Biochemist: The target is large ribosomal subunit protein uL10, with this sequence: MPSEKILKEKEAFVASLREKMEGSVAGVIVDYKGINVADDTKLRKELREAGVEYFVVKNTMLRLAVKETGLAGLAEVLKGSTALAVSKEDPTAAARILNKFAEASKGKFSLKSGYMEGKVLDEAELTAIAKLPDYKGMLSMFAGALTSTLSGLAVAMQAYVDKQEEPAA

The starting design is an 80-residue minibinder: LEEILIIIKLVVAEKLMRIIRRRMEERRRRGGRSERDRRLNRLAQVILDVLRGLAREKRRIIEKNPDMMIIYRLIKRIMQ

This is the structural model for those sequences.
Amino acid sequence: MPSEKILKEKEAFVASLREKMEGSVAGVIVDYKGINVADDTKLRKELREAGVEYFVVKNTMLRLAVKETGLAGLAEVLKGSTALAVSKEDPTAAARILNKFAEASKGKFSLKSGYMEGKVLDEAELTAIAKLPDYKGMLSMFAGALTSTLSGLAVAMQAYVDKQEEPAA
Amino acid sequence: LEEILIIIKLVVAEKLMRIIRRRMEERRRRGGRSERDRRLNRLAQVILDVLRGLAREKRRIIEKNPDMMIIYRLIKRIMQ
């Protein structure tokens, strides 16, 4: 067997990584080939301010962390320079911020894959999430839509009742 | 943003329909013999028909646009 100490350290890292991903509502995997220090610093600042944890990770460790889980499909994109962003509360913040930097980077930085609530996202889904309003904004829109639907039902039911009570002319 | 609102209105209508159907089924399981329960289920059916029409119109718009279909699936997962 290889060193028992090294094997235990790798297993502990994999377990920690898996726990972090399972505790998150969303995550994004990026290819960060040679992003410069200034851009990396700016990116890390914006992600930190949004509550998104971002770190470089070895593909072999991430592949092990998702193995035999609902996120196993992420393994297909794990090659090259890989970083992982995880978000505990906001399902859209990581994708939104990373997509902004990817668009500015002209190929030096790209989103490879992501996941939301235990399910893997393809590139089209990830791009769509990046363009959604934040979670609080979506809840506000949901509440407004509920109110307007109920109001419309009330109007329709009142009109129905009024027709039945209409006198014969 | 208007597209997102259309999608959210569909999700709301679908959720309301599920709630109303559950209540109708619960009334049937309690025996459903009273005239009151029958009248309430008939009213619930009228409400379901209105909501189904609203949902059908919005679903038609969304299904013709692949980008809206992707967003619809994502919003349902987020707002579950």
């Amino acid at each position: 067997m290889p060193s028992e100490k090294i094997l235990k350290e790798k297993e502990a890292f994999v377990a920690s990584l898996r726990e972090k991903m399972e505790g998150s509502v969303a995550g994004v995997i990026v290819d960060y080939k040679g992003i410069n220090v200034a851009d990396d610093t700016k990116l890390r600042k914006e992600l930190r301010e949004a509550g998104v944890e971002y770190f470089v990770v070895k593909n072999t460790m991430l592949r092990l962390a998702v193995k035999e889980t609902g996120l196993a499909g992420l393994a297909e994109v794990l090659k090259g320079s890989t970083a992982l962003a995880v978000s505990k509360e906001d399902p859209t913040a990581a994708a939104r911020i990373l997509n902004k930097f990817a668009e500015a980077s002209k190929g030096k930085f790209s989103l490879k894959s992501g996941y939301m609530e235990g399910k893997v996202l393809d590139e089209a889904e990830l791009t769509a999430i990046a363009k959604l309003p934040d979670y609080k904004g979506m809840l506000s829109m949901f509440a407004g839509a509920l109110t307007s639907t109920l109001s419309g039902l009330a109007v329709a039911m009142q009109a129905y009742v009024d027709k039945q009570e209409e006198p014969a002319a | 943003l208007e597209e997102i609102l259309i999608i959210i209105k569909l999700v709301v209508a679908e959720k309301l329909m599920r709630i109303i159907r559950r209540r109708m089924e619960e009334r049937r399981r309690r025996g459903g013999r009273s005239e009151r329960d029958r009248r309430l289920n008939r009213l619930a059916q009228v409400i379901l028909d209105v909501l189904r029409g609203l949902a059908r119109e919005k679903r038609r718009i969304i299904e013709k646009n692949p980008d809206m279909m992707i967003i619809y699936r994502l919003i349902k997962r987020i707002m579950q």

Where do they meet?

Structural biologist: Along a mostly helical, hydrophobic surface. Binder helix 1 covers target Met141, Phe142 and Leu146, helix 2 meets Leu153 and Met157, and helix 3 reaches Pro91, Met116, Glu125, Leu132 and Met138. Residues numbered above 80 are always the target's. The structures are computed, so every effect on binding is a prediction, not a measurement. Each trial modifies the best design so far, the template.

Biochemist: What does Met79Ile do?

Structural biologist: Met79, on helix 3, touches target Met138 and Phe142. The swap is predicted to be damaging. No reliable pose emerges, but shorter, branched isoleucine may lack the reach this patch needs.

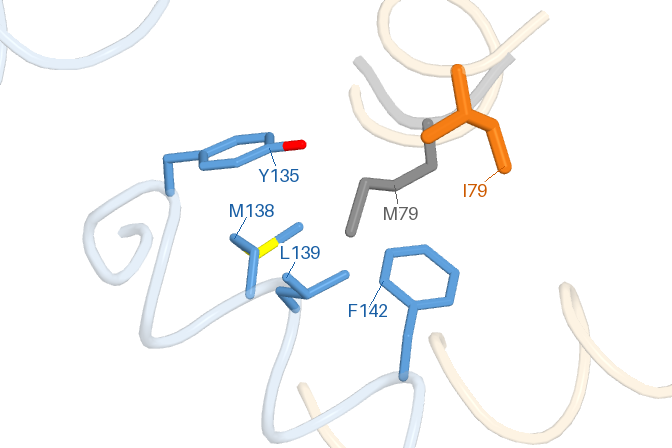
Met79Ile near target Met138 and Phe142, with the old side chain gray, the new one orange and target residues blue. Only one of the repeated predictions is pictured each time, with dashes for its possible hydrogen bonds; the text goes by what most predictions agree on, which may be fewer bonds.

Biochemist: And Leu16Val + Leu51Asp?

Structural biologist: Leu16 rests against target Leu146 and Thr149, and Leu51 against Leu153. Predicted affinity decreases sharply, and the binder's placement becomes uncertain. Burying a charge beside leucine is probably costly, though shortening position 16 could also contribute.

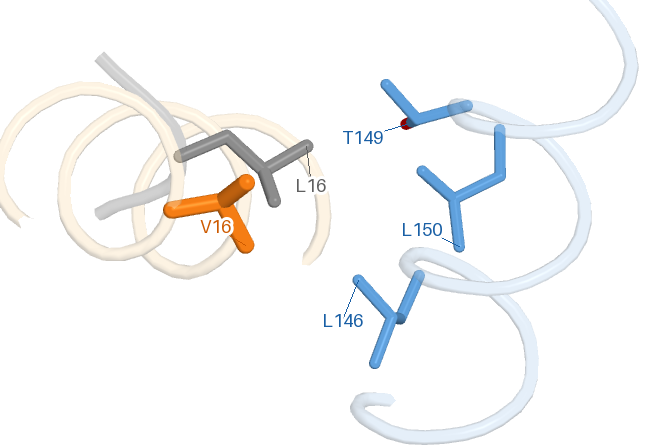
Leu16Val, overlaid on the template's pose, near target Leu146, Thr149 and Leu150.

Biochemist: What about Ile78Gln?

Structural biologist: Ile78 contacts target Pro91 and Met116. The variant is predicted to bind worse. Its contacts are unresolved, but a polar amide plausibly suits those nonpolar neighbours poorly.

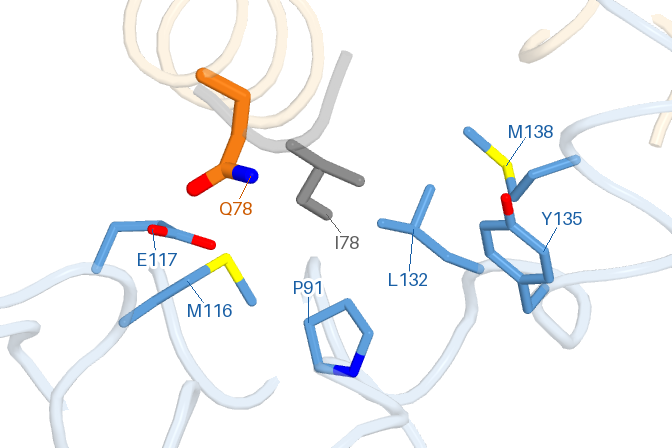
Ile78Gln near target Pro91, Met116 and Tyr135.

Biochemist: How does Leu74Trp + Ile78Asp fare?

Structural biologist: Leu74 lies against target Glu125 and Ile129, one helical turn from Ile78 and its contacts with Pro91 and Met116. The predicted effect is strongly negative, with no dependable pose. Tryptophan may crowd the interface, aspartate may resist burial, or both.

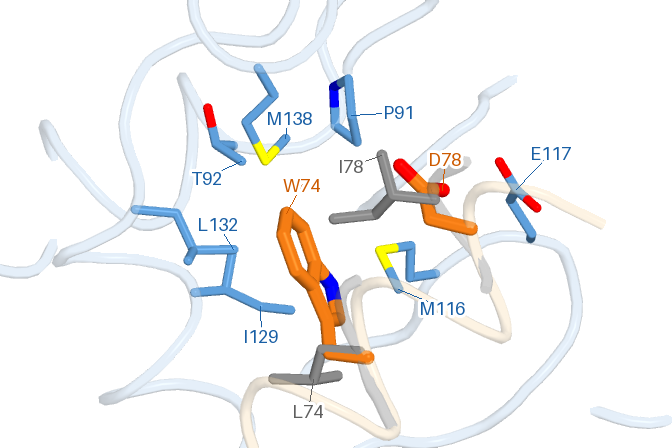
Leu74Trp + Ile78Asp, overlaid on the template's pose, near target Pro91, Met116 and Ile129.

Biochemist: What happens with Ile71Met + Arg77Met?

Structural biologist: Ile71 only grazes target Ala128 and Leu132. Arg77 touches Met116 and Lys119 and hydrogen-bonds to the Met116 backbone. The modelled interface improves, making this the template. Met71 reaches Lys131, while Met77 gives up the hydrogen bond and lies against Met116 and Glu117. Flexible nonpolar chains may fit better here, but neither swap can be credited alone.

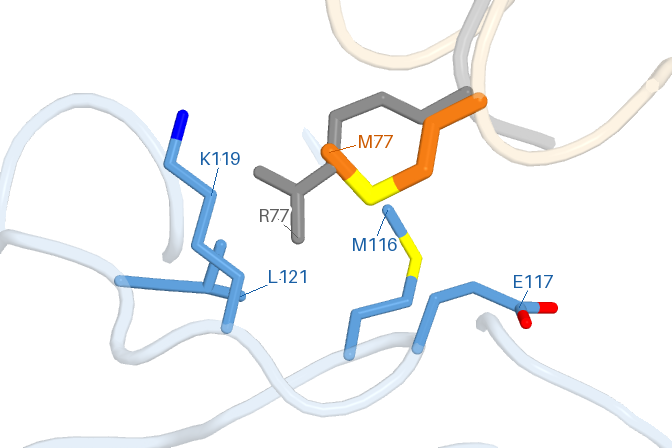
Arg77Met near target Met116, Glu117 and Lys119.

Biochemist: And Leu74Ile?

Structural biologist: In this template, Leu74 touches target Glu125, Ala128 and Ile129. The swap is predicted to be tolerated, with no real gain, so the template stays. Ile74 keeps Glu125 and Ile129 but loses Ala128, while binder Met71 picks up Leu132, perhaps compensating.

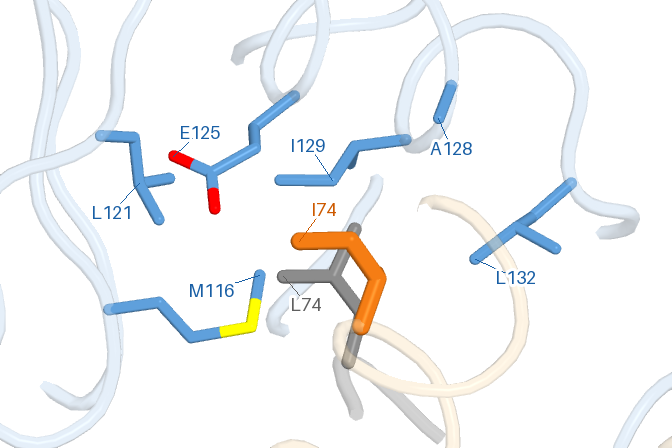
Leu74Ile near target Glu125, Ala128 and Ile129.

Biochemist: What does Val12Glu do on helix 1?

Structural biologist: Val12 sits against target Phe142 and Leu146. Predicted affinity decreases. The new arrangement is unclear, but a carboxylate there would probably shed water without finding a polar partner.

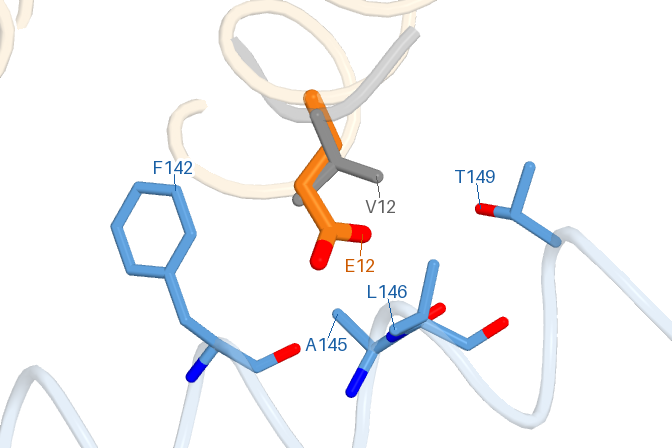
Val12Glu near target Phe142, Ala145 and Leu146.

Biochemist: How about Met79Phe?

Structural biologist: Met79 still contacts target Met138 and Phe142. This swap is predicted to be advantageous and joins the template. Phe79 keeps both partners and adds Tyr135 and Leu139. Elsewhere, binder Ile70 gains contact with Ala128, Met71 with Leu132, and Met77 with Lys119. The ring appears to fill a hydrophobic patch that methionine only partly covers and isoleucine may struggle to reach.

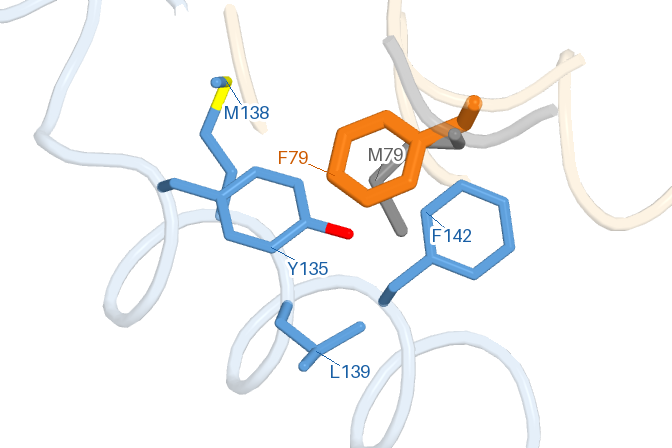
Met79Phe near target Tyr135, Met138, Leu139 and Phe142.

Biochemist: What comes of Leu5Met + Val12Lys + Arg73Pro?

Structural biologist: Leu5 touches target Met141, Val12 meets Phe142, Ala145 and Leu146, and Arg73 forms a salt bridge with Glu125. The combination is predicted to bind far worse and cannot be placed reliably. Lysine brings charge to a nonpolar patch, while proline removes the salt bridge and may distort helix 3. Their shares cannot be separated.

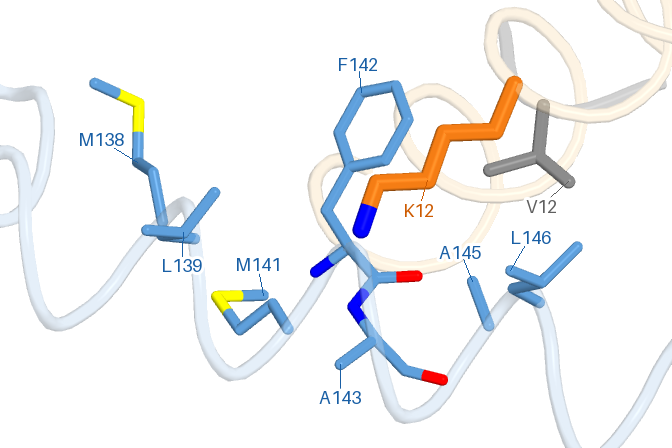
Val12Lys, overlaid on the template's pose, near target Phe142, Ala145 and Leu146.

Biochemist: And Ile78Pro?

Structural biologist: Ile78 now contacts target Tyr135 as well as Pro91 and Met116. The modelled interface deteriorates greatly, leaving no trustworthy pose. Proline lacks the backbone hydrogen a helix uses and offers less reach. Together with glutamine and aspartate, it suggests a need for a substantial hydrophobic side chain here.

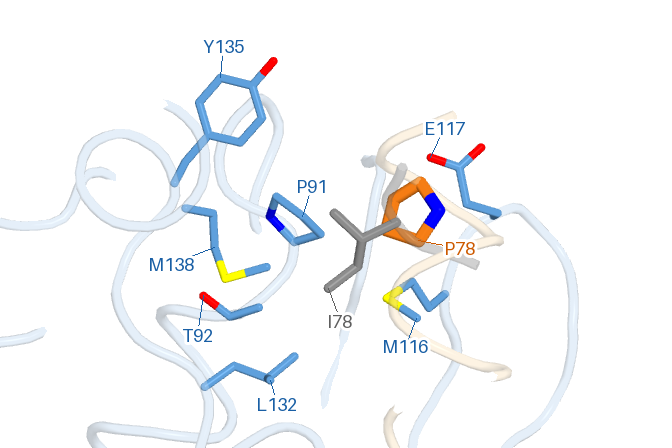
Ile78Pro near target Pro91, Met116 and Tyr135.

Biochemist: What about Val12Tyr + Val50Leu + Leu51Tyr?

Structural biologist: Val12 faces target Phe142, Ala145 and Leu146, while Val50 and Leu51 share Leu153. The trio is predicted to be severely damaging. Every swap adds bulk, so crowding is plausible, but the geometry is too uncertain to locate a clash.

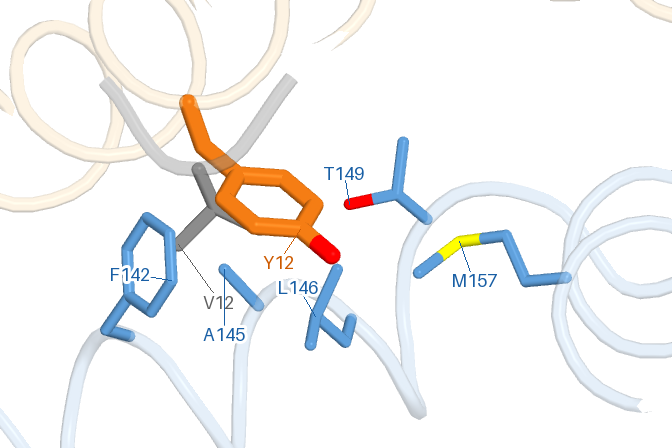
Val12Tyr near target Phe142, Ala145 and Leu146.

Biochemist: What does Ile47Ala do on helix 2?

Structural biologist: Ile47 touches target Leu153 and Met157. Predicted affinity increases, and Ala47 enters the template. It keeps only Leu153, but binder Leu16 gains Leu150, Val46 gains Met157 and Ile78 gains Met138, while Ile70 loses Ala128. Removing bulk may let the surrounding helices settle more closely onto the target.

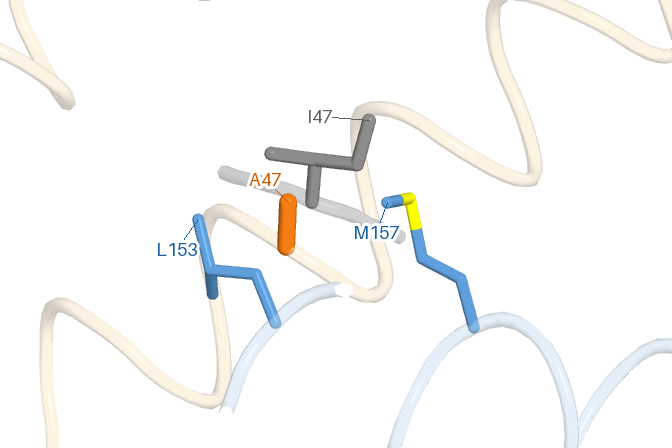
Ile47Ala near target Leu153 and Met157.

Biochemist: And Leu16Trp?

Structural biologist: Leu16 lies against target Leu146, Thr149 and Leu150. The predicted effect is negative. Tryptophan keeps those partners, and binder Leu1 and Val11 gain Met141 and Phe142 respectively, but Val46 loses Met157 and Ile78 loses Met138. The large ring may tilt the binder, favoring helix 1 at the others' expense.

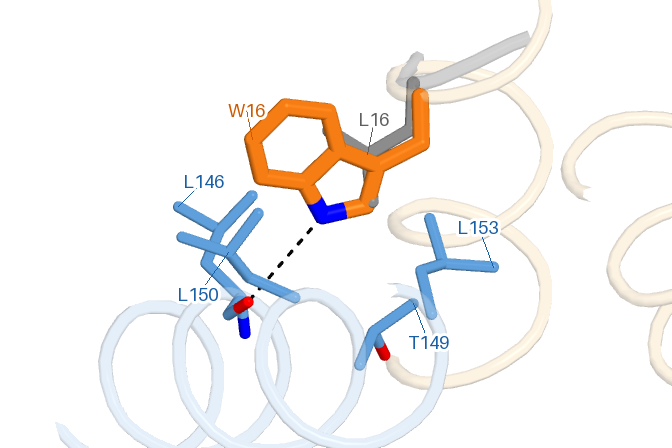
Leu16Trp near target Leu146, Thr149 and Leu150.

Biochemist: How does Leu5Ala + Ile8Leu compare?

Structural biologist: Both original residues touch target Met141, and Ile8 also meets Phe142. Predicted affinity is essentially unchanged, so the template stands. Leu8 retains both partners, while Ala5 hardly reaches Met141. Binder Lys9 gains a hydrogen bond to Ser148 and contact with Thr149, and Met71 loses Lys131. The gains and losses may cancel.

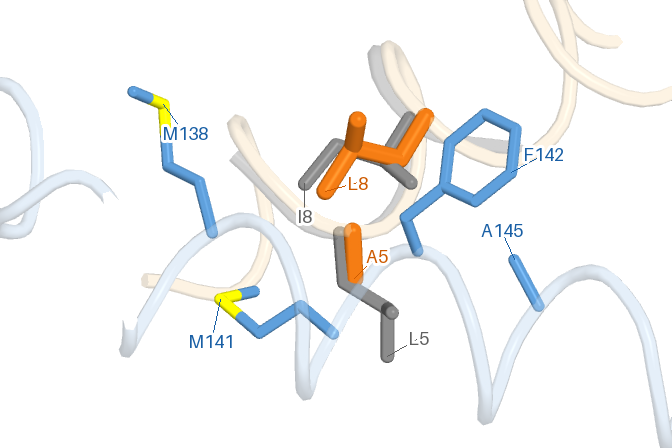
Leu5Ala + Ile8Leu near target Met141 and Phe142.

Biochemist: What happens with Ala13Glu + Met71Lys + Leu74Ile?

Structural biologist: Ala13 has no consistent target partner. Met71 touches Lys131 and Leu132, and Leu74 touches Glu125, Ala128, Ile129 and Leu132. The variant is predicted to bind better and becomes the template. Glu13 just brushes Thr149, Lys71 keeps Leu132, and Ile74 keeps Glu125 and Ile129. Binder Ile8 gains Met138, but Lys15 loses Phe142, Val46 loses Met157 and Ile78 loses Met138. These contacts do not explain the improvement. Leu74Ile alone is neutral, though on an earlier template.

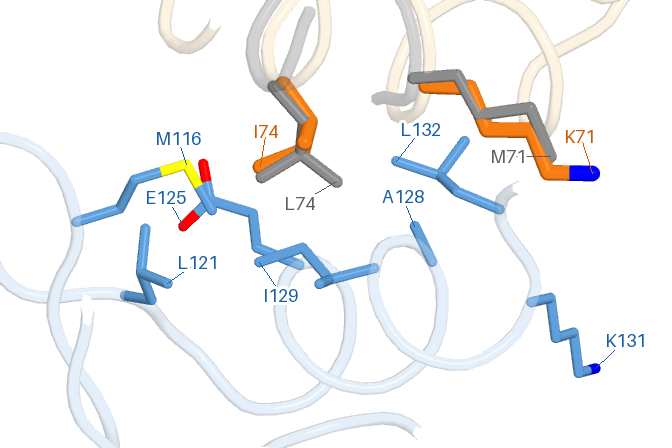
Met71Lys + Leu74Ile near target Glu125, Ile129, Lys131 and Leu132.

Biochemist: And Leu1Ser + Val11Ile + Ile70Lys?

Structural biologist: Leu1 only skims target Pro133 and Met141, Val11 skims Phe142, and Ile70 contacts Ala124 and Glu125. The predicted effect is about neutral, and the swaps are not kept. Ser1 and Ile11 remain marginal, Lys70 adds Ala128, and binder Lys15 regains Phe142. These positions seem peripheral enough to accept some variation.

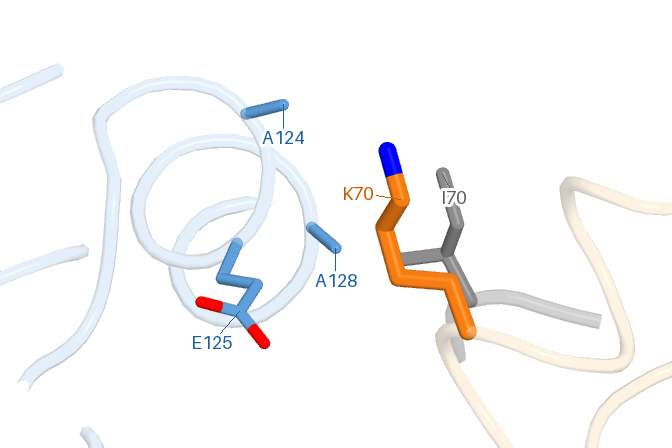
Ile70Lys near target Ala124, Glu125 and Ala128.

Biochemist: Which design ranks highest overall?

Structural biologist: The one carrying Ala13Glu + Ile47Ala + Ile71Lys + Leu74Ile + Arg77Met + Met79Phe relative to the start. It is predicted to bind far better than the starting design, with a confidently modelled interface. Its sequence is: LEEILIIIKLVVEEKLMRIIRRRMEERRRRGGRSERDRRLNRLAQVALDVLRGLAREKRRIIEKNPDMMIKYRIIKMIFQ

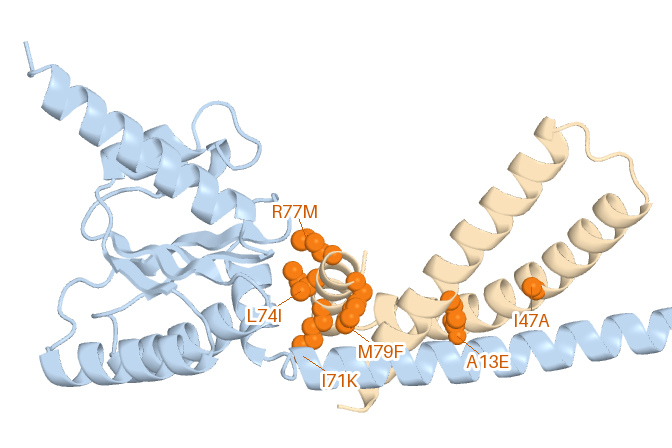
The final complex, with the target pale blue, the binder pale orange and side chains that differ from the start as orange spheres.

Biochemist: So what does this target want from a binder?

Structural biologist: The predictions favor a hydrophobic face across three helices, with size matched to each position. On helix 1, aliphatic residues at 4 and 8 cover the area around target Met141, compact Val12 meets Phe142 and Leu146, and Leu16 reaches Leu150. On helix 2, small Ala47 joins Val50 and Leu51 around target Leu153, while Leu43 covers Met157 and Tyr160. Helix 3 does best with Ile78 against target Pro91 and Met116, and aromatic Phe79 among Tyr135, Met138, Leu139 and Phe142. Methionine fits at 77, leucine or isoleucine serves at 74, and lysine is accommodated at 70 and 71.

The predictions argue against charge at 12, a polar residue or proline at 78, tryptophan at 16 and isoleucine at 79. Charge or extra bulk at 51, proline at 73 and tryptophan at 74 also look risky, though that evidence comes only from combined swaps.